# Fitting a nanobody to a PA14 domain-containing protein

How does a binder hold a surface that offers little to grab? The site on this target, a PA14 domain-containing protein from Peronosporaceae, centres on a helical stretch rich in alanine and threonine. Such short side chains offer only modest nonpolar area and no charge to pair with. All structures and binding outcomes described here are computed predictions, and none comes from an assay.

Target sequence: MRSTFLSALAVAALSLDCVSAHGYISDPAASFLDTSKKTSYVKTITADVNAAFQGQNWGWGGEAAVAAFTATFPNTGYASLRAMLDQQVSDCGNTRTDVSPVDVAGKTSMKWQNDDEHVGFVASHHGPCEIWLDDIMVGHQSDCVAAYGSGYPASVNVDFSQCKHSCTLRFYWLALHEPNWQIYKQCVPLTNKATRTLRLA

Starting nanobody sequence: EVQLVESGGGLVKPGGSLRLSCAASGFTISSNFNFWFRQAPGKEREFVSAITAGGSTLYADSVKGRFTISRDNAKNSLYLQMNSLRAEDTAVYYCVTVTTTGLREFSYWGQGTLVTVSS

Here is the predicted structure of the unmutated complex.
């Protein structure tokens, strides 16, 4: 029989390439359950998740997959990328919300980065992203690689005034570079001391 | 009412050229993300080309160098110039526009125009 441990080595090599996944929220700084996996996607899905995506070639990857996704997504019946992705990942993945909230007073952006590769959004991982503060969508892009680039870090504009006193930031990114689409979901508990205007009477 | 109406399809020999047109009404084509898709009989629908509101263009690898997407904002129309046509380009071609109102997106598809490439 063939090298049965070529499969073990190949699994390890594929796992290393898969676990050197493609970024994390560095500001406002996320906290992680497993810091060795802070850049990892939390789940993969395929076009089978919704009938609107079926009957379409997804093997092209890149900007072509983004174009197909963008043209097709409104036919899915989901109100948002978050609505679709929360059905797949109901929690905050590898990020924690049971930690001290991060103060966003004076901040105007979220930072996304991969330290080992020294990039923001890795250039091959075209796909949509969304940013939510509690139930308010504060950002959406059809292609976050195109919108924010691979500079280190990527700077994603966010209006944090929508966070009144405290909220949870949720970031979603669906990478479409291959037919096994990668879900990135990260959450950060926030406080916004700039919106505190009331005193106790 | 949003409408997209394709025209310019037909029968053409290999190596020939066609220009597809897509007339838009009910919205401004230059403000939106515009696409051409195609579907051959018995095959999955596939992406062909796109042009953004800002004018950036994108092509499937199978058509790069042969097809050119463009629009005429004064005529509110999208075009696909197809050169060096091959039998595998035979398909129904669809014009597609994605519009955004607030943060919601809406996708509109034309009825399609048939392109047949054969001797």
């Amino acid at each position: 029989m063939r090298s049965t441990f070529l499969s073990a080595l190949a699994v390890a090599a594929l796992s290393l390439d898969c676990v050197s996944a493609h970024g994390y929220i560095s500001d406002p700084a996320a906290s992680f359950l497993d810091t060795s996996k802070k850049t990892s996607y939390v789940k993969t899905i395929t076009a089978d998740v919704n009938a609107a995506f079926q009957g379409q070639n997804w093997g092209w990857g890149g900007e072509a997959a983004v174009a197909a996704f963008t043209a097709t997504f409104p036919n899915t019946g989901y109100a948002s990328l978050r609505a679709m992705l929360d059905q797949q990942v109901s929690d905050c993945g590898n990020t924690r919300t049971d930690v001290s909230p991060v103060d966003v007073a004076g901040k105007t952006s979220m930072k996304w980065q991969n330290d080992d590769e020294h990039v923001g959004f890795v250039a091959s991982h075209h796909g949509p992203c969304e940013i939510w503060l509690d139930d308010i969508m504060v950002g959406h892009q059809s292609d976050c690689v195109a919108a924010y680039g691979s500079g280190y870090p990527a700077s994603v504009n966010v209006d944090f005034s929508q966070c009144k006193h405290s909220c949870t930031l949720r970031f979603y990114w669906l990478a479409l570079h291959e037919p096994n689409w990668q879900i990135y979901k990260q959450c950060v508990p926030l406080t916004n001391k700039a919106t505190r205007t009331l005193r106790l009477a | 009412e949003v409408q997209l109406v394709e025209s310019g399809g037909g029968l053409v020999k290999p190596g020939g050229s066609l220009r597809l047109s897509c007339a838009a009404s009910g919205f401004t084509i230059s403000s939106n993300f515009n696409f051409w898709f195609r579907q051959a009989p018995g095959k999955e629908r596939e992406f062909v080309s796109a042009i953004t509101a800002g004018g950036s263009t994108l092509y499937a690898d199978s058509v790069k160098g042969r097809f050119t997407i463009s629009r005429d904002n004064a005529k509110n129309s999208l075009y696909l110039q197809m050169n060096s046509l091959r039998a595998e380009d035979t398909a129904v071609y669809y014009c597609v526009t994605v519009t955004t109102t607030g943060l919601r997106e809406f996708s509109y598809w034309g009825q399609g125009t048939l392109v047949t490439v054969s001797s």

Residues are numbered sequentially along each chain, not by an antibody scheme. In the starting model, the binder's three variable loops (CDR1, CDR2 and CDR3) and part of its framework meet the helical stretch, while further framework residues lie along the target loop from Gly55 to Asn57. Each round mutates the baseline, meaning the best design so far, and is judged against it.

## 1. F35W

Binder Phe35, in CDR1, rests against target Ala67, Thr70 and Ala71. With F35W, the binder is predicted to grip the target far worse, and the baseline stands.

The variant gives no reliable bound structure from which to read contacts. A reasonable inference is that the larger indole ring does not fit against the helix.

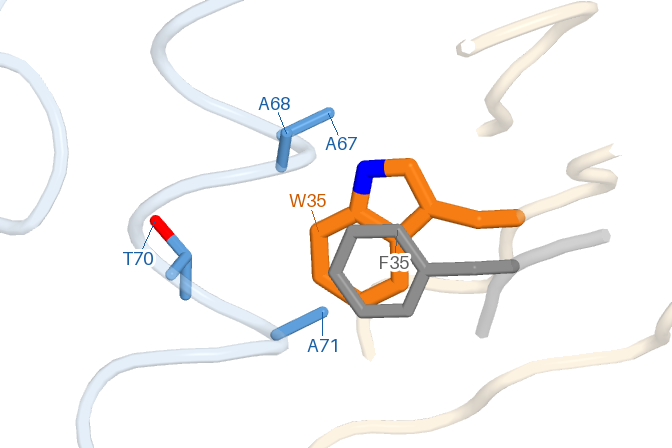
F35W, with the old side chain in gray, the new one in orange, and target Ala67, Ala68, Thr70 and Ala71 in blue. In every panel, a dashed line is a polar contact in that particular model; a bond that most other predictions lack is treated as absent in the text.

## 2. F35W and E105H

This round pairs F35W, at the same helix contact, with E105H in CDR3, where binder Glu105 hydrogen-bonds to target His140 and Ser142. Together, these mutations are predicted to strongly disfavor binding, and neither is kept.

Again the placement is uncertain. Tryptophan alone is enough to do this, so we learn only that His105 does not rescue it.

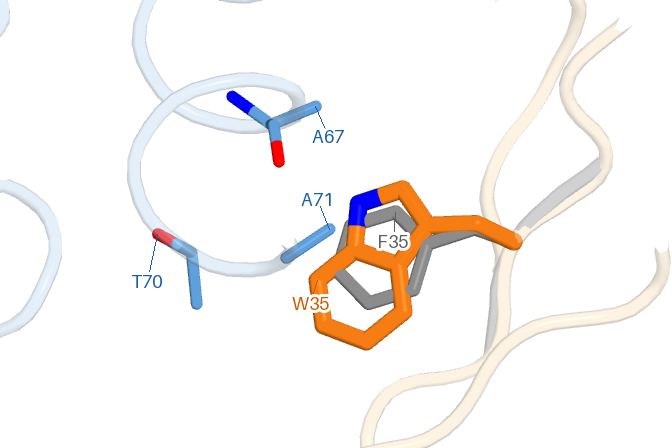
F35W overlaid on the baseline pose, beside target Ala67, Thr70 and Ala71.

## 3. L103I

Binder Leu103, in CDR3, contacts Met137 on a target strand. In the L103I variant, predicted recognition of the target is far better, and it becomes the baseline.

Ile103 makes no consistent target contact in this model. Elsewhere, binder Phe37 gains packing against target Gln56, binder Arg45 gains a backbone hydrogen bond to that residue, and binder Glu105 loses its bond to target His140. Isoleucine branches closer to the backbone than leucine, so it may act indirectly, shaping CDR3 and shifting how the binder sits.

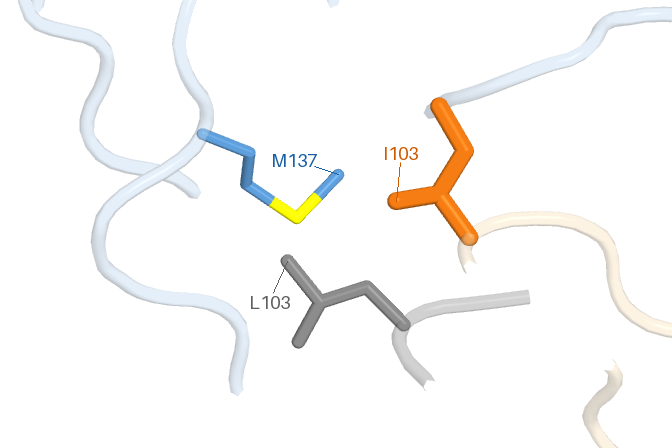
L103I shown with target Met137.

## 4. F35L

Leucine now replaces binder Phe35, whose ring covers target Ala67, Thr70 and Ala71. Bearing F35L, the binder is predicted to bind more strongly, and the mutation joins the baseline.

Leu35 keeps the alanine contacts and gives up Thr70, against which binder Phe33 settles, as it does in the starting model. A smaller hydrophobic side chain may let this version of CDR1 seat more comfortably.

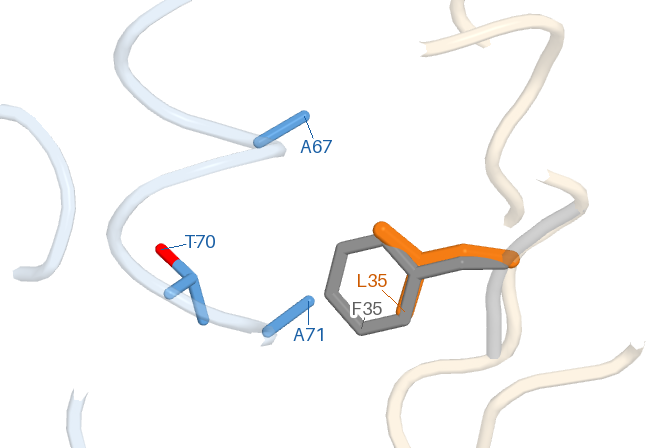
F35L beside target Ala67, Thr70 and Ala71.

## 5. F33Y

Binder Phe33, in CDR1, leans on target Thr70. With F33Y, the predicted grip is about the same, so the baseline does not change.

Tyr33 also leans on Thr70. The shared ring probably supplies the contact, with the added hydroxyl contributing little here.

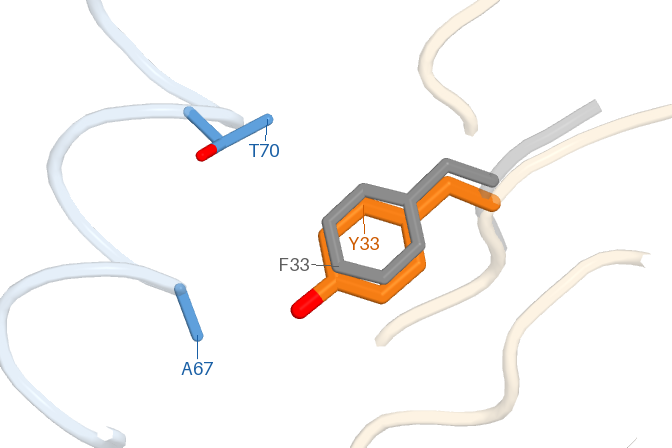
F33Y with target Ala67 and Thr70.

## 6. T52R

Binder Thr52, in CDR2, has no persistent contact with the target. T52R has a roughly neutral influence on predicted binding and is not adopted in this round.

Arg52 only grazes target Glu63. Opposite charges attract, but so glancing an encounter probably gains little over leaving both groups in water.

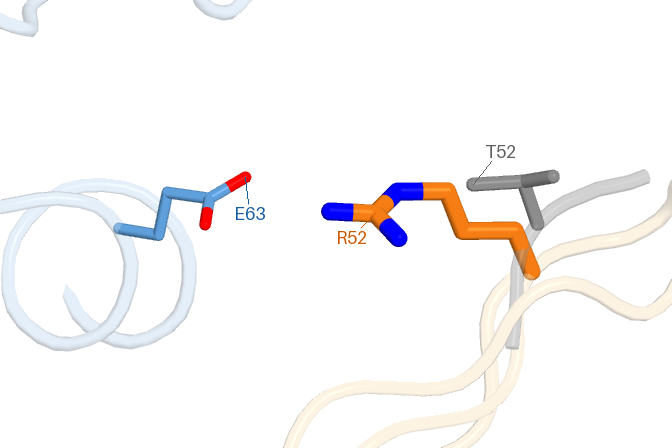
T52R shown with target Glu63.

## 7. V98Y and S107Q

Both mutations lie in CDR3. Binder Val98 touches target Thr70 and Ala71, while binder Ser107 hydrogen-bonds to the backbone of Ala71 and sits against target Pro74. In the V98Y and S107Q variant, predicted recognition is far poorer, and both are discarded.

No dependable complex emerges. Each mutation adds bulk near the helix, so crowding is plausible, but this round cannot say which is responsible.

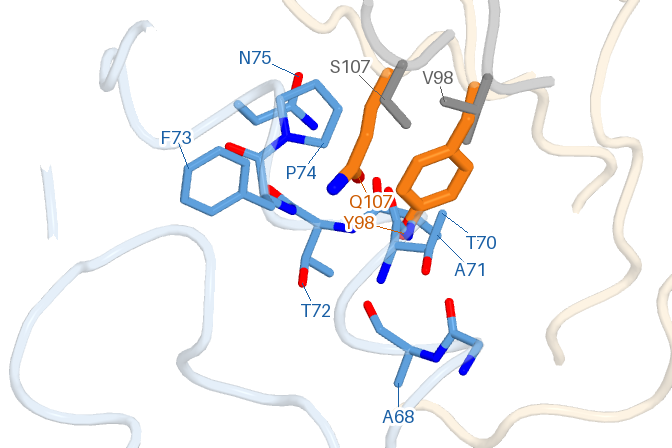
V98Y and S107Q overlaid on the baseline pose, with target residues including Thr70, Ala71 and Pro74.

## 8. S107K

Here binder Ser107, the partner of target Ala71 and Pro74, changes alone. Bearing S107K, the binder is predicted to bind much less strongly, and serine stays.

The variant cannot be placed with confidence. Serine holds its hydroxyl close to its own main chain, and lysine, long and charged, probably cannot reproduce that short reach to the target backbone.

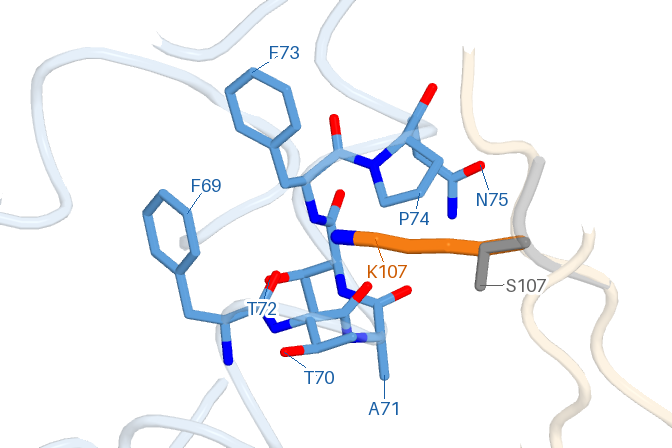
S107K overlaid on the baseline pose, along target Phe69 to Asn75.

## 9. S107M

Methionine is next to replace binder Ser107, beside target Ala71 and Pro74. With S107M, the computed grip is far worse, and the baseline is retained.

The bound arrangement is again unresolved. Methionine is uncharged, so charge alone cannot explain the pattern. Added length and loss of the hydroxyl are the likelier common causes.

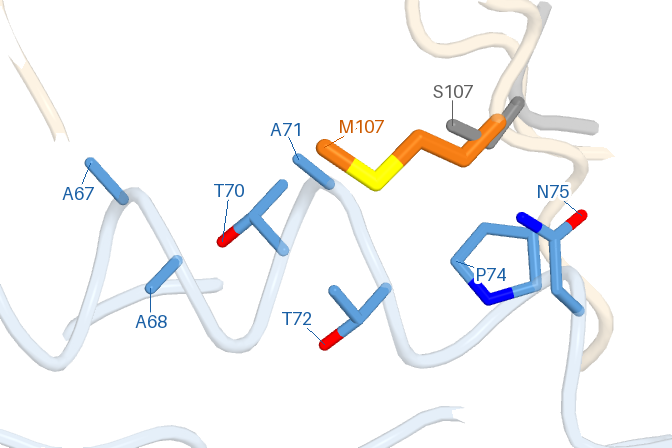
S107M overlaid on the baseline pose, with target residues including Ala71, Thr72 and Pro74.

## 10. I103V

In the model of the current baseline, binder Ile103 does contact target Met137. I103V has an essentially neutral influence on predicted binding, and isoleucine remains.

The shorter Val103 has no lasting target contact, which suggests that touching Met137 matters little. Valine shares isoleucine's branching at the beta carbon, consistent with a role in shaping the loop.

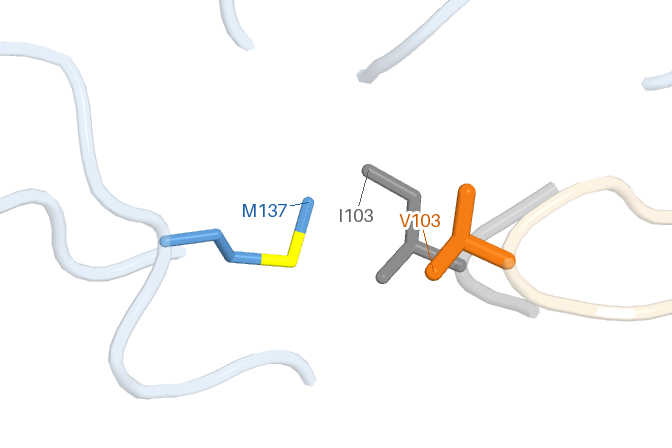
I103V shown with target Met137.

## 11. F33Y and T52R

Two earlier mutations are combined, at binder Phe33, which touches target Thr70, and binder Thr52, which has no regular partner. In the F33Y and T52R variant, predicted recognition is better, and both enter the baseline.

Tyr33 stays against Thr70, and Arg52 forms no stable target contact. Each mutation is neutral alone, so the gain belongs to the pair. The contacts do not explain it.

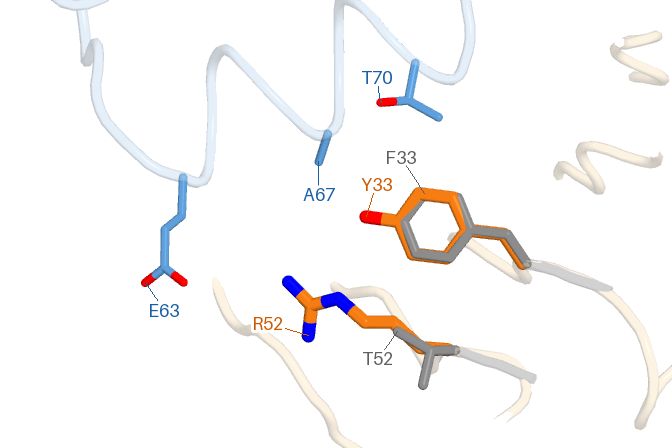
F33Y and T52R with target Glu63, Ala67 and Thr70.

## 12. E105Q

Binder Glu105 now lies against target Pro74. Bearing E105Q, the binder is expected to bind with about unchanged strength, and glutamate is kept.

Gln105 makes the same contact. The two side chains have similar shapes, so packing on the proline ring apparently does not need a negative charge.

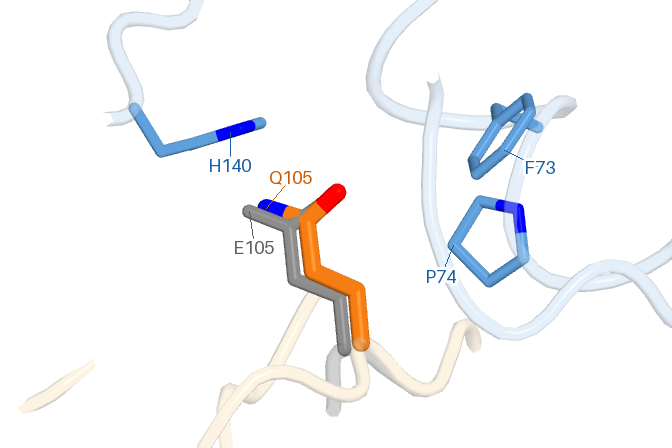
E105Q with target Phe73, Pro74 and His140.

## 13. S107R

Binder Ser107 still bonds to the backbone of target Ala71 and touches Pro74. With S107R, the binder is predicted to grip far worse, and the mutation is dropped.

There is no trustworthy pose to inspect. Arginine is a capable hydrogen-bond donor, but its guanidinium group sits at the end of a long chain, probably too far out to substitute for serine's hydroxyl.

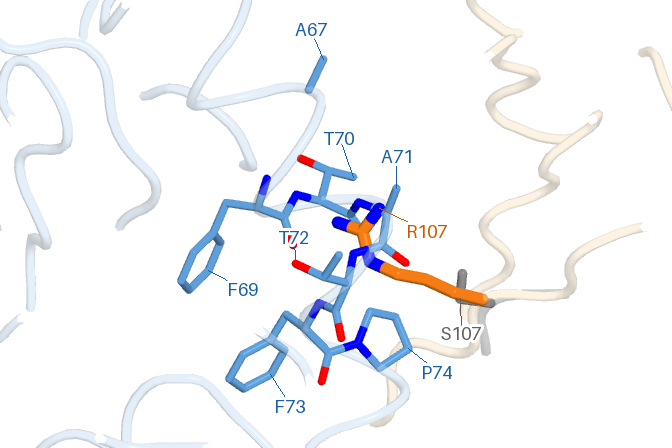
S107R overlaid on the baseline pose, with target residues including Thr70, Ala71 and Pro74.

## 14. F106Y

Binder Phe106, in CDR3, just brushes target Pro74. F106Y has little influence on modelled binding, leaving the baseline as it is.

Tyr106 meets Pro74 just as lightly. The position seems peripheral enough that an extra hydroxyl neither helps nor interferes.

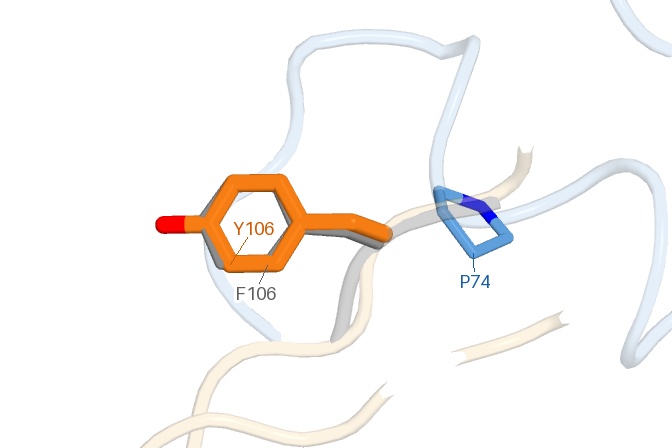
F106Y shown with target Pro74.

## 15. I103E and S107D

Acidic residues replace binder Ile103, which touches target Met137, and binder Ser107, which engages target Ala71 and Pro74. In the I103E and S107D variant, predicted recognition is far poorer, and neither is carried forward.

The model yields no convincing complex. Charged aspartate cannot donate a hydrogen bond as serine can, and glutamate may suit position 103 poorly, but their effects cannot be separated.

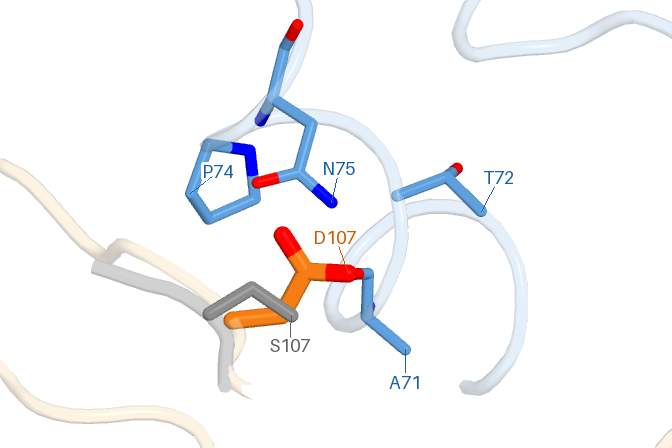
S107D overlaid on the baseline pose, with target Ala71, Thr72, Pro74 and Asn75.

## 16. L35F

Binder Leu35, resting on target Ala67 and Ala71, reverts to phenylalanine. Bearing L35F, the binder is predicted to bind about as strongly, so leucine stays.

Phe35 contacts both alanines and regains target Thr70, while binder Val98 loses Thr70, an exchange that may balance out. Leucine's advantage in round 4 thus appears to depend on context, since the baseline now includes Tyr33 and Arg52.

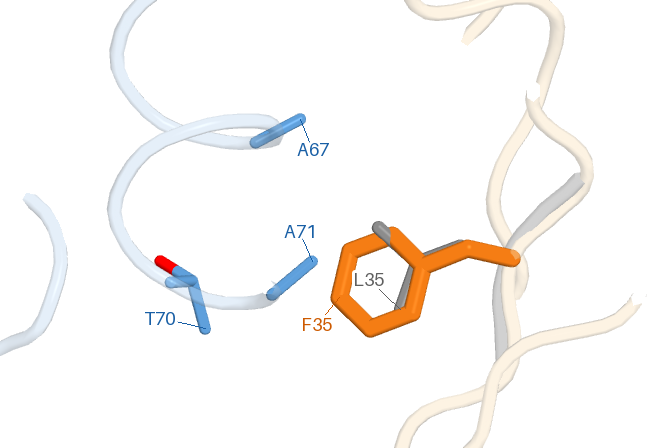
L35F beside target Ala67, Thr70 and Ala71.

## 17. R104K

Binder Arg104, in CDR3, reaches Ala79 in a target loop. With R104K, the predicted grip is about the same, and arginine is retained.

Lys104 preserves the positive charge but holds no regular target contact, suggesting that the Ala79 contact contributes little.

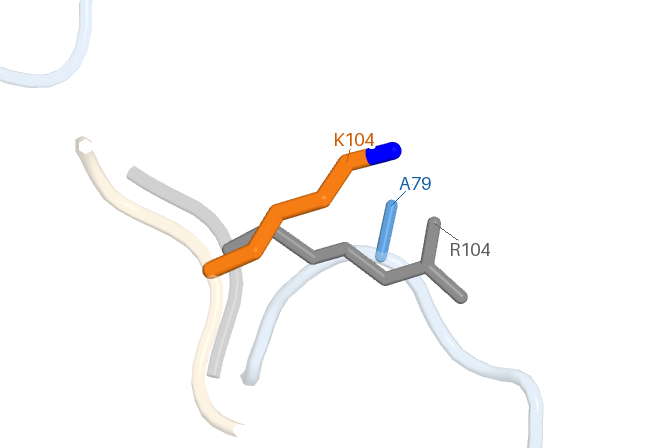
R104K shown with target Ala79.

## The final design

The best design is the baseline set in round 11, carrying F33Y, F35L, T52R and L103I. It is predicted to bind far better than the starting nanobody, and its interface is modelled with confidence.

Final sequence: EVQLVESGGGLVKPGGSLRLSCAASGFTISSNYNLWFRQAPGKEREFVSAIRAGGSTLYADSVKGRFTISRDNAKNSLYLQMNSLRAEDTAVYYCVTVTTTGIREFSYWGQGTLVTVSS

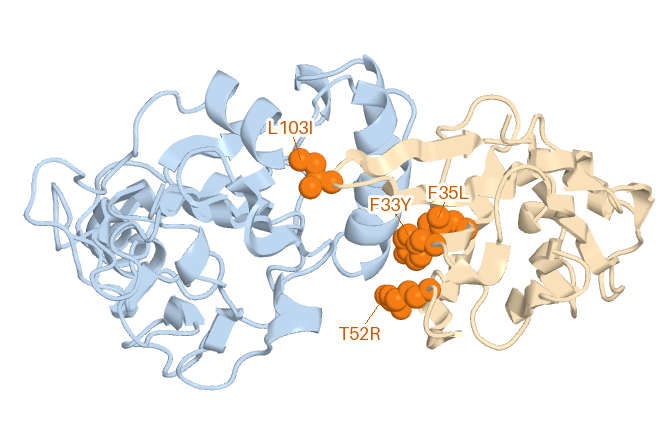
The whole final complex, with the target in pale blue, the binder in pale orange, and side chains that differ from the start as orange spheres.

## What this target wants from a binder

The predictions favor a hydrophobic face laid over the target's helical stretch. Binder Leu35, Phe37, Phe47 and Trp109 together cover target Ala64, Ala67, Ala68 and Ala71, while binder Tyr33 and Val98 meet target Thr70. Alongside, binder Glu44 packs against the target loop from Gly55 to Asn57, and binder Arg45 hydrogen-bonds to it, largely through the backbone. The framework positions are never mutated, so their side-chain preferences remain untested.

Among the binder positions tested, the predictions favor serine at 107, where a small hydroxyl-bearing side chain reaches the target backbone. They favor leucine or phenylalanine at 35, beta-branched isoleucine or valine at 103, and Tyr33 together with Arg52. Positions 104, 105 and 106 tolerate the conservative changes tried.

They disfavor tryptophan at 35 and long side chains such as lysine, methionine or arginine at 107. Tyr98, Glu103, Gln107 and Asp107 are suspect, although each appears only in a double mutant. Against this alanine-rich surface, the models seem to reward a close fit more than added bulk.